Side-chain changes in a nanobody directed at a ribbon-helix-helix protein

The target was a ribbon-helix-helix domain-containing protein from Pseudomonadota: MLKKSVIIAGRHNTSISIEREFYDELLAVCRERNISLNALVTEIDSARGGENNLSAAVRIYILQYLKNKIPG

The starting binder was a nanobody of 119 residues: QWQLVESGGGLVQAGGSLRLSCTASGFTVRHHGMGWYRQTAGNEREWVAYIYPFFYTNYADSVKGRFTISRDNAKNTVYLQMNSLKPEDTAVYYCATVRFYGDDGSTYWGQGTPVTVSS

Computed backbone of the complex, before any changes:
């Protein structure tokens, strides 16, 4: 389990705790979308409301990203 | 010079429908996530719906099953179809994207389009 510090909305320092496999995929998404890790996590945080914790939202995002990567 | 222009708001009776549009310029919606947010007087903006570049969509619980976000890449436009509207959906609706410039990921907002749902 990795604990990674991120800056949300340019000012709010927080951390996510995710497995290395998910973290490696998160970095791969950053490369493919040409965006920073902070930008991607900010995007995920802005689109989850208050119901899920951020680490869970990141894991779900990775799952959905991979599911939609394969053309039908 | 990114710009987001919302349209389609107005007055509608409860149970009715509206479709909001958000047209982007300065960037391509195909490669960016886009979201809808809403704000009532005296409150912070509340997330409503989000569509990612790979067509993953996510919704706030309060609108699931009633609202649908979609994207038309040819028109560089994102839509929010709002069905079964309730008075509590009354708000100014904003479209937004997270700007991917620099290292902090700031949010870029439109000017908003007001929606009023009467009972």
């Amino acid at each position: 389990m990795l604990k990674k510090s991120v800056i949300i909305a340019g000012r709010h320092n927080t951390s996510i705790s995710i497995e290395r496999e998910f973290y490696d995929e998160l970095l791969a998404v950053c490369r493919e979308r040409n965006i920073s890790l902070n930008a991607l996590v900010t995007e995920i945080d802005s689109a989850r409301g208050g119901e899920n914790n951020l680490s869970a939202a990141v894991r779900i995002y990775i799952l959905q990203y991979l599911k939609n990567k394969i053309p039908g | 010079q990114w710009q987001l222009v919302e349209s389609g708001g107005g007055l509608v009776q409860a149970g009715g429908s509206l479709r909001l549009s958000c047209t982007a310029s300065g960037f391509t919606v195909r490669h960016h996530g886009m979201g809808w947010y809403r704000q009532t007087a005296g409150n912070e903006r509340e997330w409503v719906a989000y569509i990612y570049p790979f067509f993953y969509t996510n919704y706030a619980d309060s609108v699931k099953g009633r609202f649908t976000i979609s994207r038309d890449n040819a028109k560089n436009t994102v839509y929010l179809q709002m069905n079964s509207l309730k008075p509590e959906d009354t708000a100014v609706y904003y479209c937004a994207t997270v700007r991917f410039y620099g290292d902090d990921g700031s949010t870029y907002w439109g000017q908003g389009t007001p929606v009023t749902v009467s009972s």

The site was mainly helical. Target Glu43 lay at its centre, surrounded by binder Gly33 from CDR1, Tyr50 and Tyr52 from CDR2, and Val98 and Phe100 from CDR3. CDR2 also reached the target helix bearing Tyr61, Gln64, Tyr65 and Asn68, while the nanobody framework covered the target loop from Ser46 to Gly49. Numbering is sequential along each chain and follows no antibody scheme. Nothing was measured experimentally; all structures and binding effects were computed predictions.

The first step built a variant from the starting design by changing phenylalanine 54 to isoleucine in CDR2 and phenylalanine 100 to tryptophan in CDR3. It was predicted to be a far weaker binder. Phe54 had rested against target Tyr61, Gln64, Tyr65 and Asn68, and Phe100 against target Ile35 and Glu43. The variant could not be placed reliably on the target, and the effects of the smaller side chain and the larger ring could not be separated. The start remained the working design, which was replaced only when a variant improved on it.

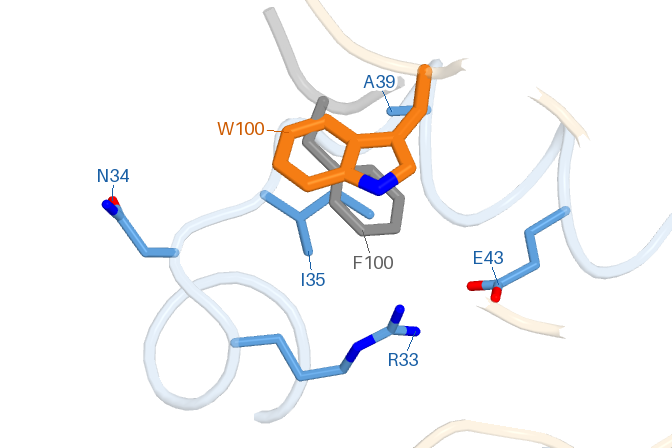
Phenylalanine 100 to tryptophan, with the old side chain in gray, the new one in orange, and target Arg33, Ile35, Ala39 and Glu43 in blue. Each close-up shows one of several predicted models, with close polar atoms joined by dashes; some don't hold up in repeat predictions, and the text doesn't count them.

Changing phenylalanine 55 to glycine in CDR2 improved the working design's predicted grip, and the change was kept. Neither residue made a lasting contact with the target. Next door, the backbone of binder Phe54 gained a hydrogen bond to target Asn68, although binder Tyr37 lost its bond to the side chain of target Ser46 and binder Pro53 left target Arg33. Glycine may have let the loop settle differently, but the contacts did not fully explain the gain.

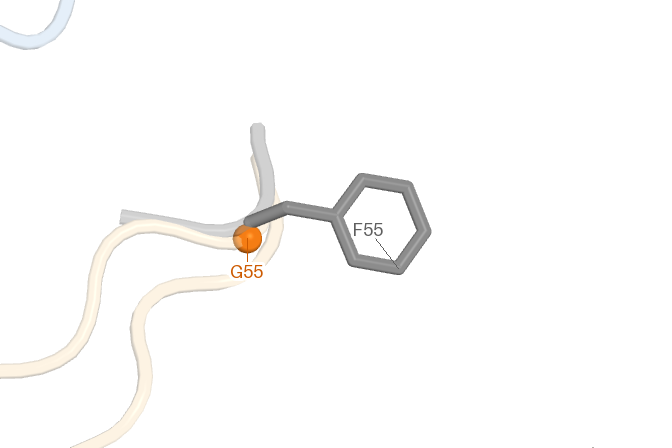
Phenylalanine 55 to glycine, with no target residue near enough to be drawn.

The complex carrying a change of phenylalanine 54 to glutamine was predicted to bind about as tightly as the working design. Glutamine retained only the ring's contact with target Tyr65, and the backbone bond to target Asn68 disappeared. In possible compensation, binder Tyr37 and Pro53 recovered their earlier contacts and binder Tyr56 reached target Tyr61. An aromatic ring appeared dispensable here, but the change was not adopted.

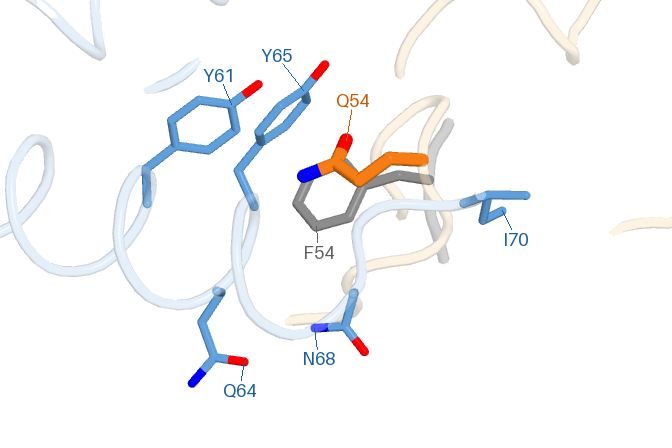
Phenylalanine 54 to glutamine, beside target Tyr61, Gln64, Tyr65 and Asn68.

A variant changing tyrosine 56 to threonine in CDR2 was built from the working design. It was predicted to be the weaker binder and was set aside. Both side chains lay against target Gln64. Binder Asn58 and Gly33 even gained hydrogen bonds to target Gln64 and Glu43, respectively, while binder Phe100 lost touch with that glutamate. Threonine probably covered less of the helix than the broad ring had.

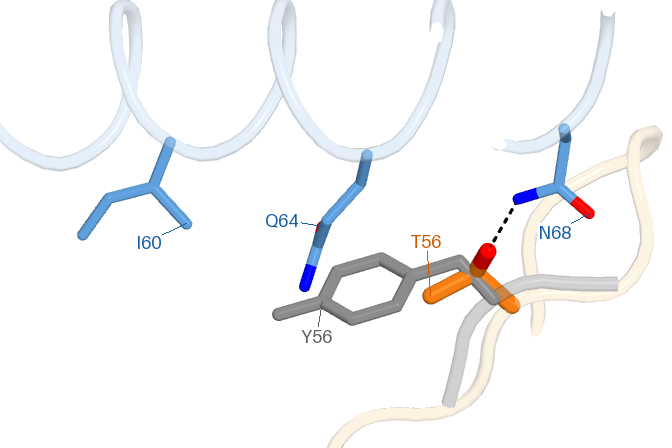
Tyrosine 56 to threonine, near target Ile60, Gln64 and Asn68.

Changing tyrosine 50 to asparagine and tyrosine 52 to aspartate greatly loosened the predicted grip. Tyr50 had hydrogen-bonded to target Glu43 and covered target Ala47, while Tyr52 had bridged target Glu43 and Tyr61. No dependable bound arrangement emerged. Losing both rings and placing an acid near a glutamate were each plausible causes, and the pair was discarded.

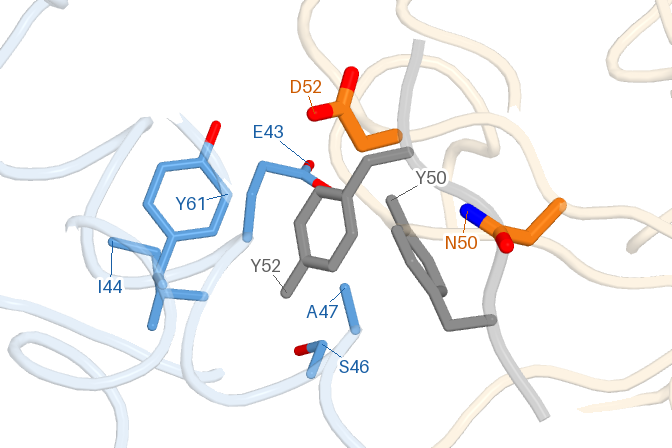
Tyrosine 50 to asparagine and tyrosine 52 to aspartate, with target Glu43, Ala47 and Tyr61.

With tyrosine 56 changed to threonine and asparagine 58 to tyrosine, the complex was predicted to bind far less tightly than the working design. The variant, whose position on the target was uncertain, lacked both the ring against target Gln64 and the amide that had bonded to the backbone of target Ala47. Because Thr56 alone had cost less, the bulky Tyr58 probably added to the damage. Neither change was kept.

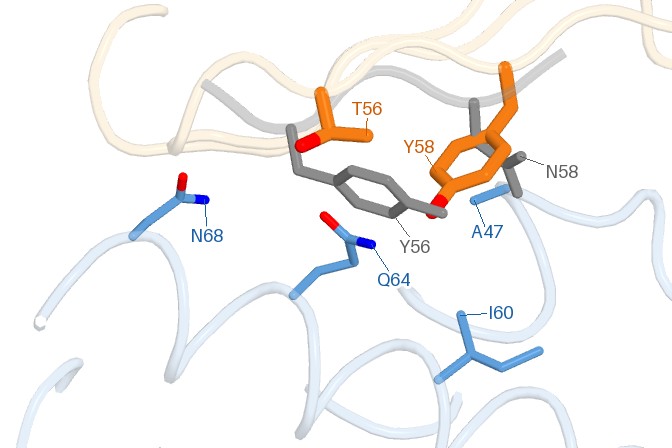
Tyrosine 56 to threonine and asparagine 58 to tyrosine, with target Ala47, Ile60 and Gln64.

The next step changed glycine 33 to tyrosine in CDR1. The variant was predicted to be much the weaker binder and was dropped. Gly33 had only grazed target Glu43, and with tyrosine no convincing complex formed. The value of glycine probably lay in its size, since a large ring so near the centre of the interface could hold the surfaces apart.

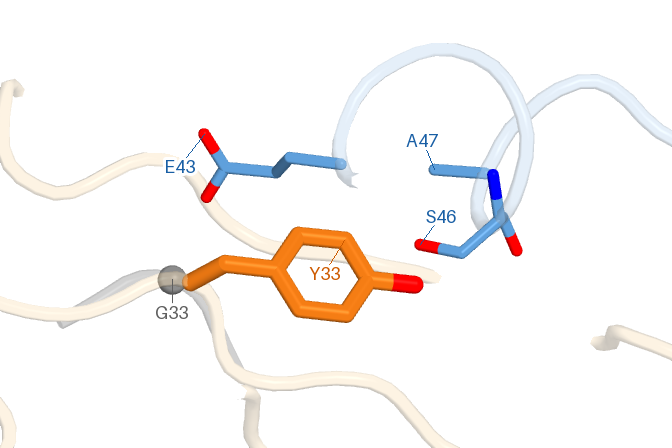
Glycine 33 to tyrosine, laid onto the earlier design's pose beside target Glu43, Ser46 and Ala47.

Changing tyrosine 50 to leucine and valine 98 to leucine sharply loosened the computed grip, and the working design stood. Both original residues had touched target Glu43, and the variant had no trustworthy placement. Leucine could not supply the hydrogen bond of Tyr50, and at position 98 its extra length may have crowded the site, but neither effect was isolated.

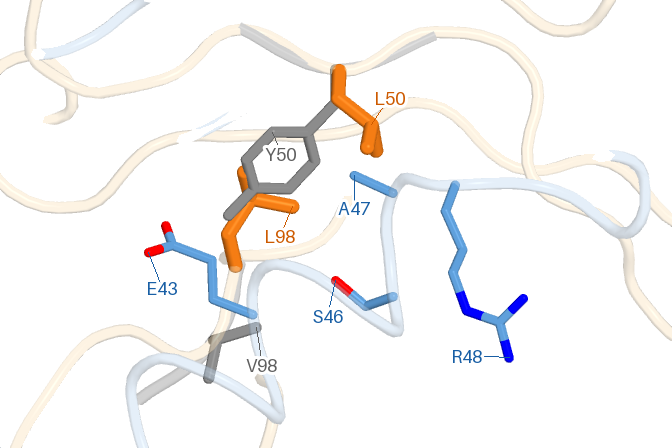
Tyrosine 50 to leucine and valine 98 to leucine, laid onto the earlier design's pose near target Glu43, Ser46, Ala47 and Arg48.

After a change of phenylalanine 54 to arginine, the complex was expected to bind far less tightly, and the variant was rejected. It could not be modelled with confidence against the helix where the ring had met target Tyr65 and its neighbours. Glutamine had been tolerated, so loss of the ring was an unlikely explanation. Arginine's length, or its positive charge near target Lys69, was a likelier one.

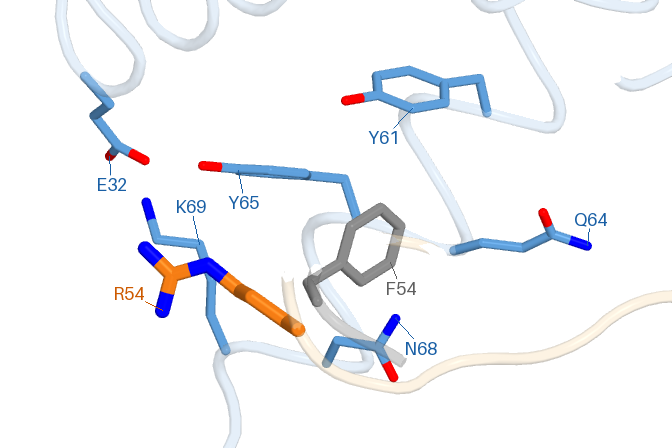
Phenylalanine 54 to arginine, with target Glu32, Tyr61, Gln64, Tyr65, Asn68 and Lys69.

Another variant changed tyrosine 56 to phenylalanine and asparagine 58 to threonine. It was predicted to be neither stronger nor weaker than the working design and was not carried forward. Phe56 stayed against target Gln64 and added target Ile60, whereas Thr58 gave up the backbone hydrogen bond and merely brushed target Ala47, which binder Tyr52 now touched. Added nonpolar contact may have balanced the lost bond.

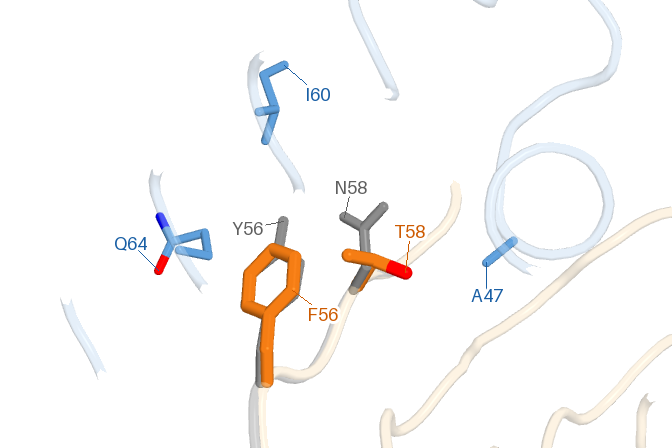
Tyrosine 56 to phenylalanine and asparagine 58 to threonine, beside target Ala47, Ile60 and Gln64.

Changing phenylalanine 54 to glutamine together with phenylalanine 100 to aspartate improved the predicted grip, and both changes entered the working design. Gln54 again touched only target Tyr65. Where Phe100 had leaned on target Ile35, Ala39 and Glu43, Asp100 kept the alanine contact and hydrogen-bonded to both the backbone and the side chain of target Ser36. Binder Gly33, Tyr37 and Pro53 also regained contacts. Since Gln54 alone had made little difference, the gain probably came from aspartate, whose short carboxylate suits a loop offering a backbone amide and a hydroxyl.

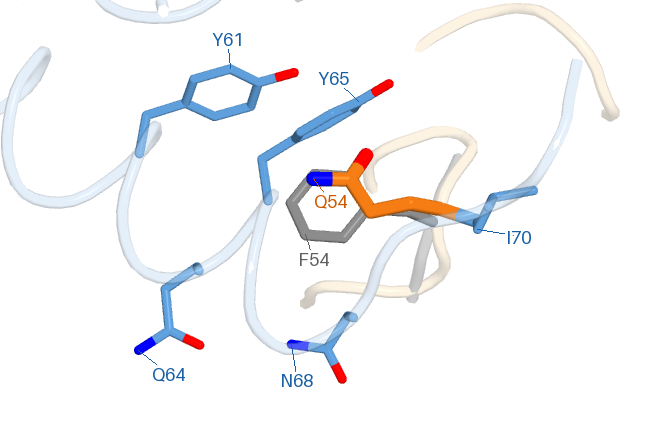
Phenylalanine 54 to glutamine, facing target Tyr61, Gln64, Tyr65 and Asn68.

From this working design, a variant was built by changing histidine 32 to lysine in CDR1. It was the weaker binder in the prediction, so histidine stayed. His32 had made only glancing contact with target Glu43, and lysine found no steady partner despite its complementary charge. The contacts offered little explanation for the loss.

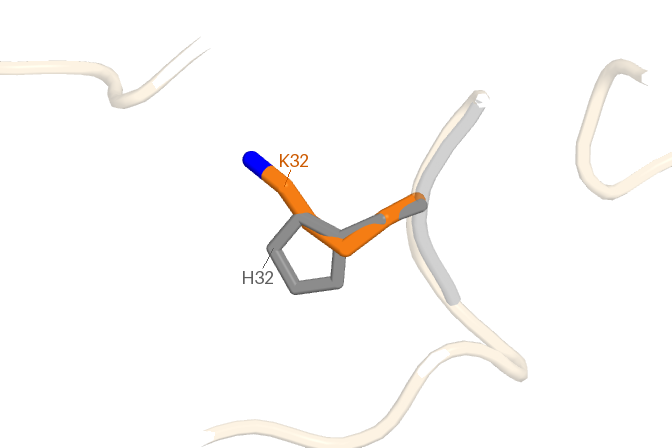
Histidine 32 to lysine, with no target residue within drawing distance.

Changing tyrosine 50 to histidine greatly loosened the modelled grip, and the change was not retained. Tyrosine had lain across target Glu43 and Ala47 and hydrogen-bonded to the glutamate, whereas the variant found no reliable binding position. Histidine is also aromatic and can donate a hydrogen bond, so this single change suggested that the reach and shape of tyrosine mattered. That reading also fitted the paired changes involving asparagine and leucine here.

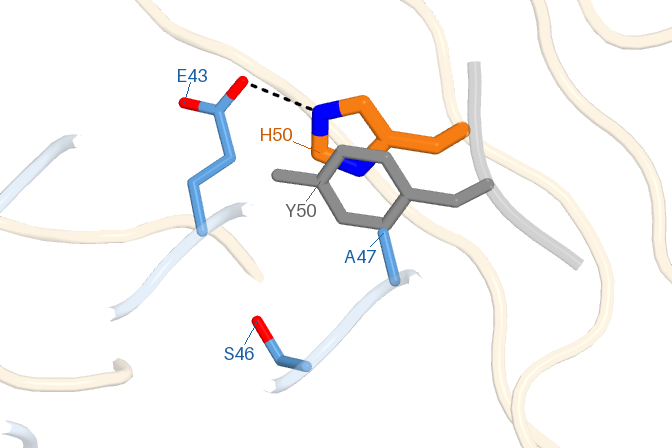
Tyrosine 50 to histidine, next to target Glu43, Ser46 and Ala47.

The complex with a change of aspartate 100 to tyrosine was predicted to bind far less tightly than the working design. Tyrosine lay against target Ile35 and Ala39 and hydrogen-bonded to target Arg33, but the bonds to target Ser36 were gone. As with phenylalanine, a ring seemed to offer less here than a small polar anchor on the loop. Aspartate was retained.

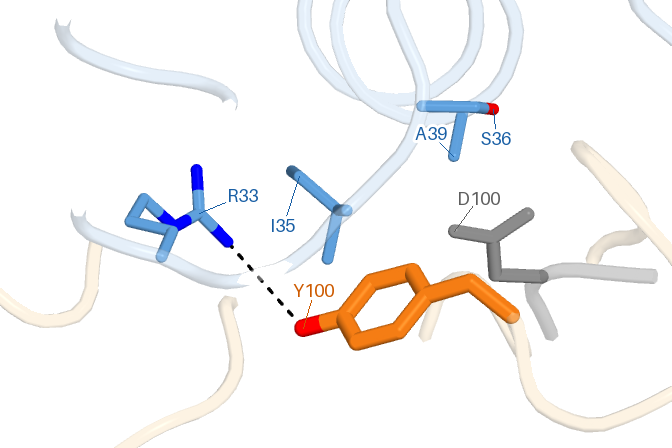
Aspartate 100 to tyrosine, among target Arg33, Ile35, Ser36 and Ala39.

The following step changed glutamine 54 to valine in CDR2 and glycine 105 to proline in CDR3. The variant was predicted to be the stronger binder and became the working design. Val54 touched target Asn68 as well as Tyr65. Pro105 exchanged glycine's backbone hydrogen bond with target Gly10 for close contact with target Asn38, Ala39 and Thr42, and binder Asp103 gained a bond to that asparagine. Binder Gly33, Tyr50 and Tyr52 each lost an interaction with target Glu43. Better surface fit and a stiffer CDR3 may have outweighed those losses, though neither change could be credited alone.

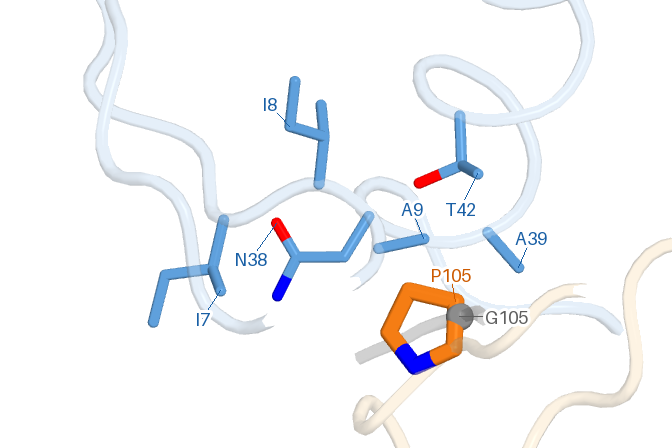
Glycine 105 to proline, with target Ile7, Ile8, Asn38, Ala39 and Thr42.

Changing threonine 107 to leucine in CDR3 improved the predicted grip, and leucine was carried forward. Threonine had scarcely reached target Ala9, whereas leucine settled against target Ser46. The interactions of binder Gly33, Tyr50 and Tyr52 with target Glu43 returned. The longer nonpolar side chain may have filled a gap at the rim and steadied the centre.

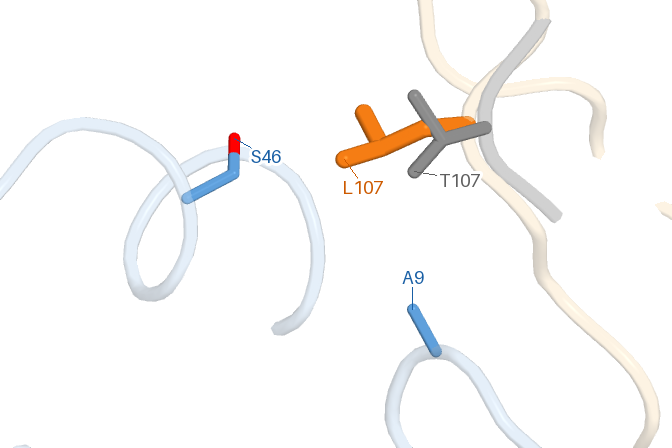
Threonine 107 to leucine, near target Ala9 and Ser46.

With tyrosine 56 changed to histidine and aspartate 103 to glycine, the complex was computed to bind far less tightly, and the pair was dropped. His56 kept tyrosine's contact with target Gln64 but not with target Tyr61. In CDR3, Asp103 had lightly touched target Ile7, Arg11 and Asn38, and Gly103 bonded to that asparagine through its backbone. Binder Asn58 lost its bond to target Ala47, and binder Val54 and Asp104 no longer lay against target Lys69 and Arg11, respectively. Either change could have been responsible.

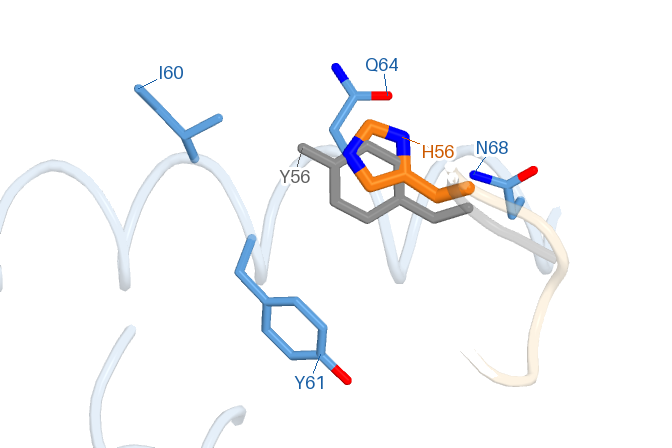
Tyrosine 56 to histidine, beside target Ile60, Tyr61, Gln64 and Asn68.

A variant changing aspartate 103 to glutamate was then built from the working design. It was predicted to be a far weaker binder and was not kept. Glu103 replaced aspartate's faint contacts with backbone and side-chain hydrogen bonds to target Asn38, and binder Tyr101 engaged target Ile35 and Ser36. However, target Glu43 lost its bond from binder Tyr50 and its contact with binder Tyr52, and binder Val54 left target Lys69. The longer side chain may have favored CDR3 contacts at the expense of CDR2.

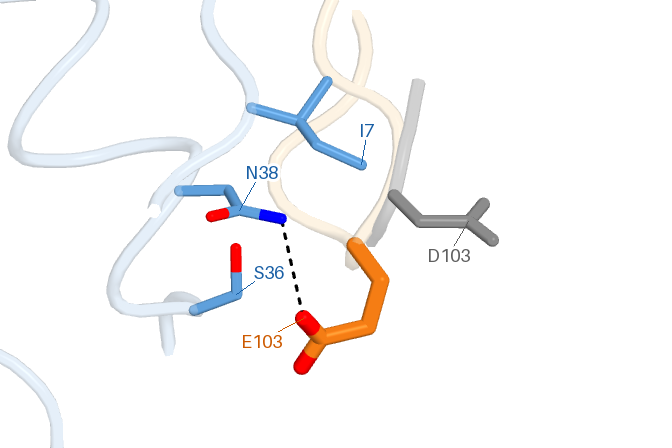
Aspartate 103 to glutamate, with target Ile7, Ser36 and Asn38.

Changing tyrosine 56 to histidine and aspartate 104 to asparagine greatly loosened the predicted grip, leaving the working design in place. His56 touched target Asn68 in place of Tyr61 and Gln64, and binder Asn58 switched its hydrogen bond from target Ala47 to Gln64. In CDR3, Asp104 had formed a salt bridge with target Arg11, which neutral asparagine only skimmed. Both the shifted ring and the missing charge were plausible costs, but neither was tested alone.

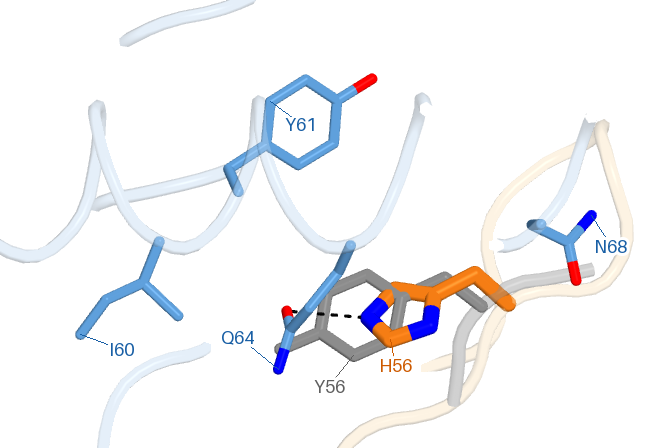
Tyrosine 56 to histidine, shown with target Ile60, Tyr61, Gln64 and Asn68.

The best design overall differed from the start by Val54, Gly55, Asp100, Pro105 and Leu107. It was predicted to bind far better than the start, with a confidently modelled interface. Its sequence was: QWQLVESGGGLVQAGGSLRLSCTASGFTVRHHGMGWYRQTAGNEREWVAYIYPVGYTNYADSVKGRFTISRDNAKNTVYLQMNSLKPEDTAVYYCATVRDYGDDPSLYWGQGTPVTVSS

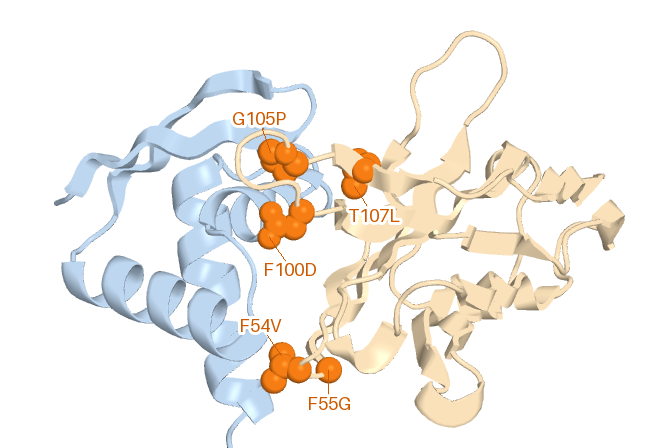
The whole final complex, with the target in pale blue, the binder in pale orange and the side chains that differ from the start as orange spheres.

Taken together, the predictions favored a binder that enclosed target Glu43 with tyrosines at positions 50 and 52, glycine at 33 and a compact valine at 98. The evidence was most direct for Tyr50 and Gly33, which were changed singly. Along the target helix from Tyr61 to Lys69, they favored a six-membered aromatic ring at binder position 56 and accepted valine, glutamine or phenylalanine at 54, with glycine preferred at 55. Binder Tyr37, Trp47 and Asn58 held the target segment from Ser46 to Gly49, although the two framework residues were never varied.

In CDR3, the favored design placed aspartate at 100 against target Ser36, aspartate at 104 opposite target Arg11, proline at 105 between the target's strand and helix, and leucine at 107 on target Ser46. The predictions argued against bulk at binder position 33, shorter replacements for Tyr50, aromatic rings at 100, lysine at 32, arginine at 54 and glutamate at 103. New hydrogen bonds at the rim did not by themselves improve predicted binding, and had to be weighed against the contacts lost elsewhere.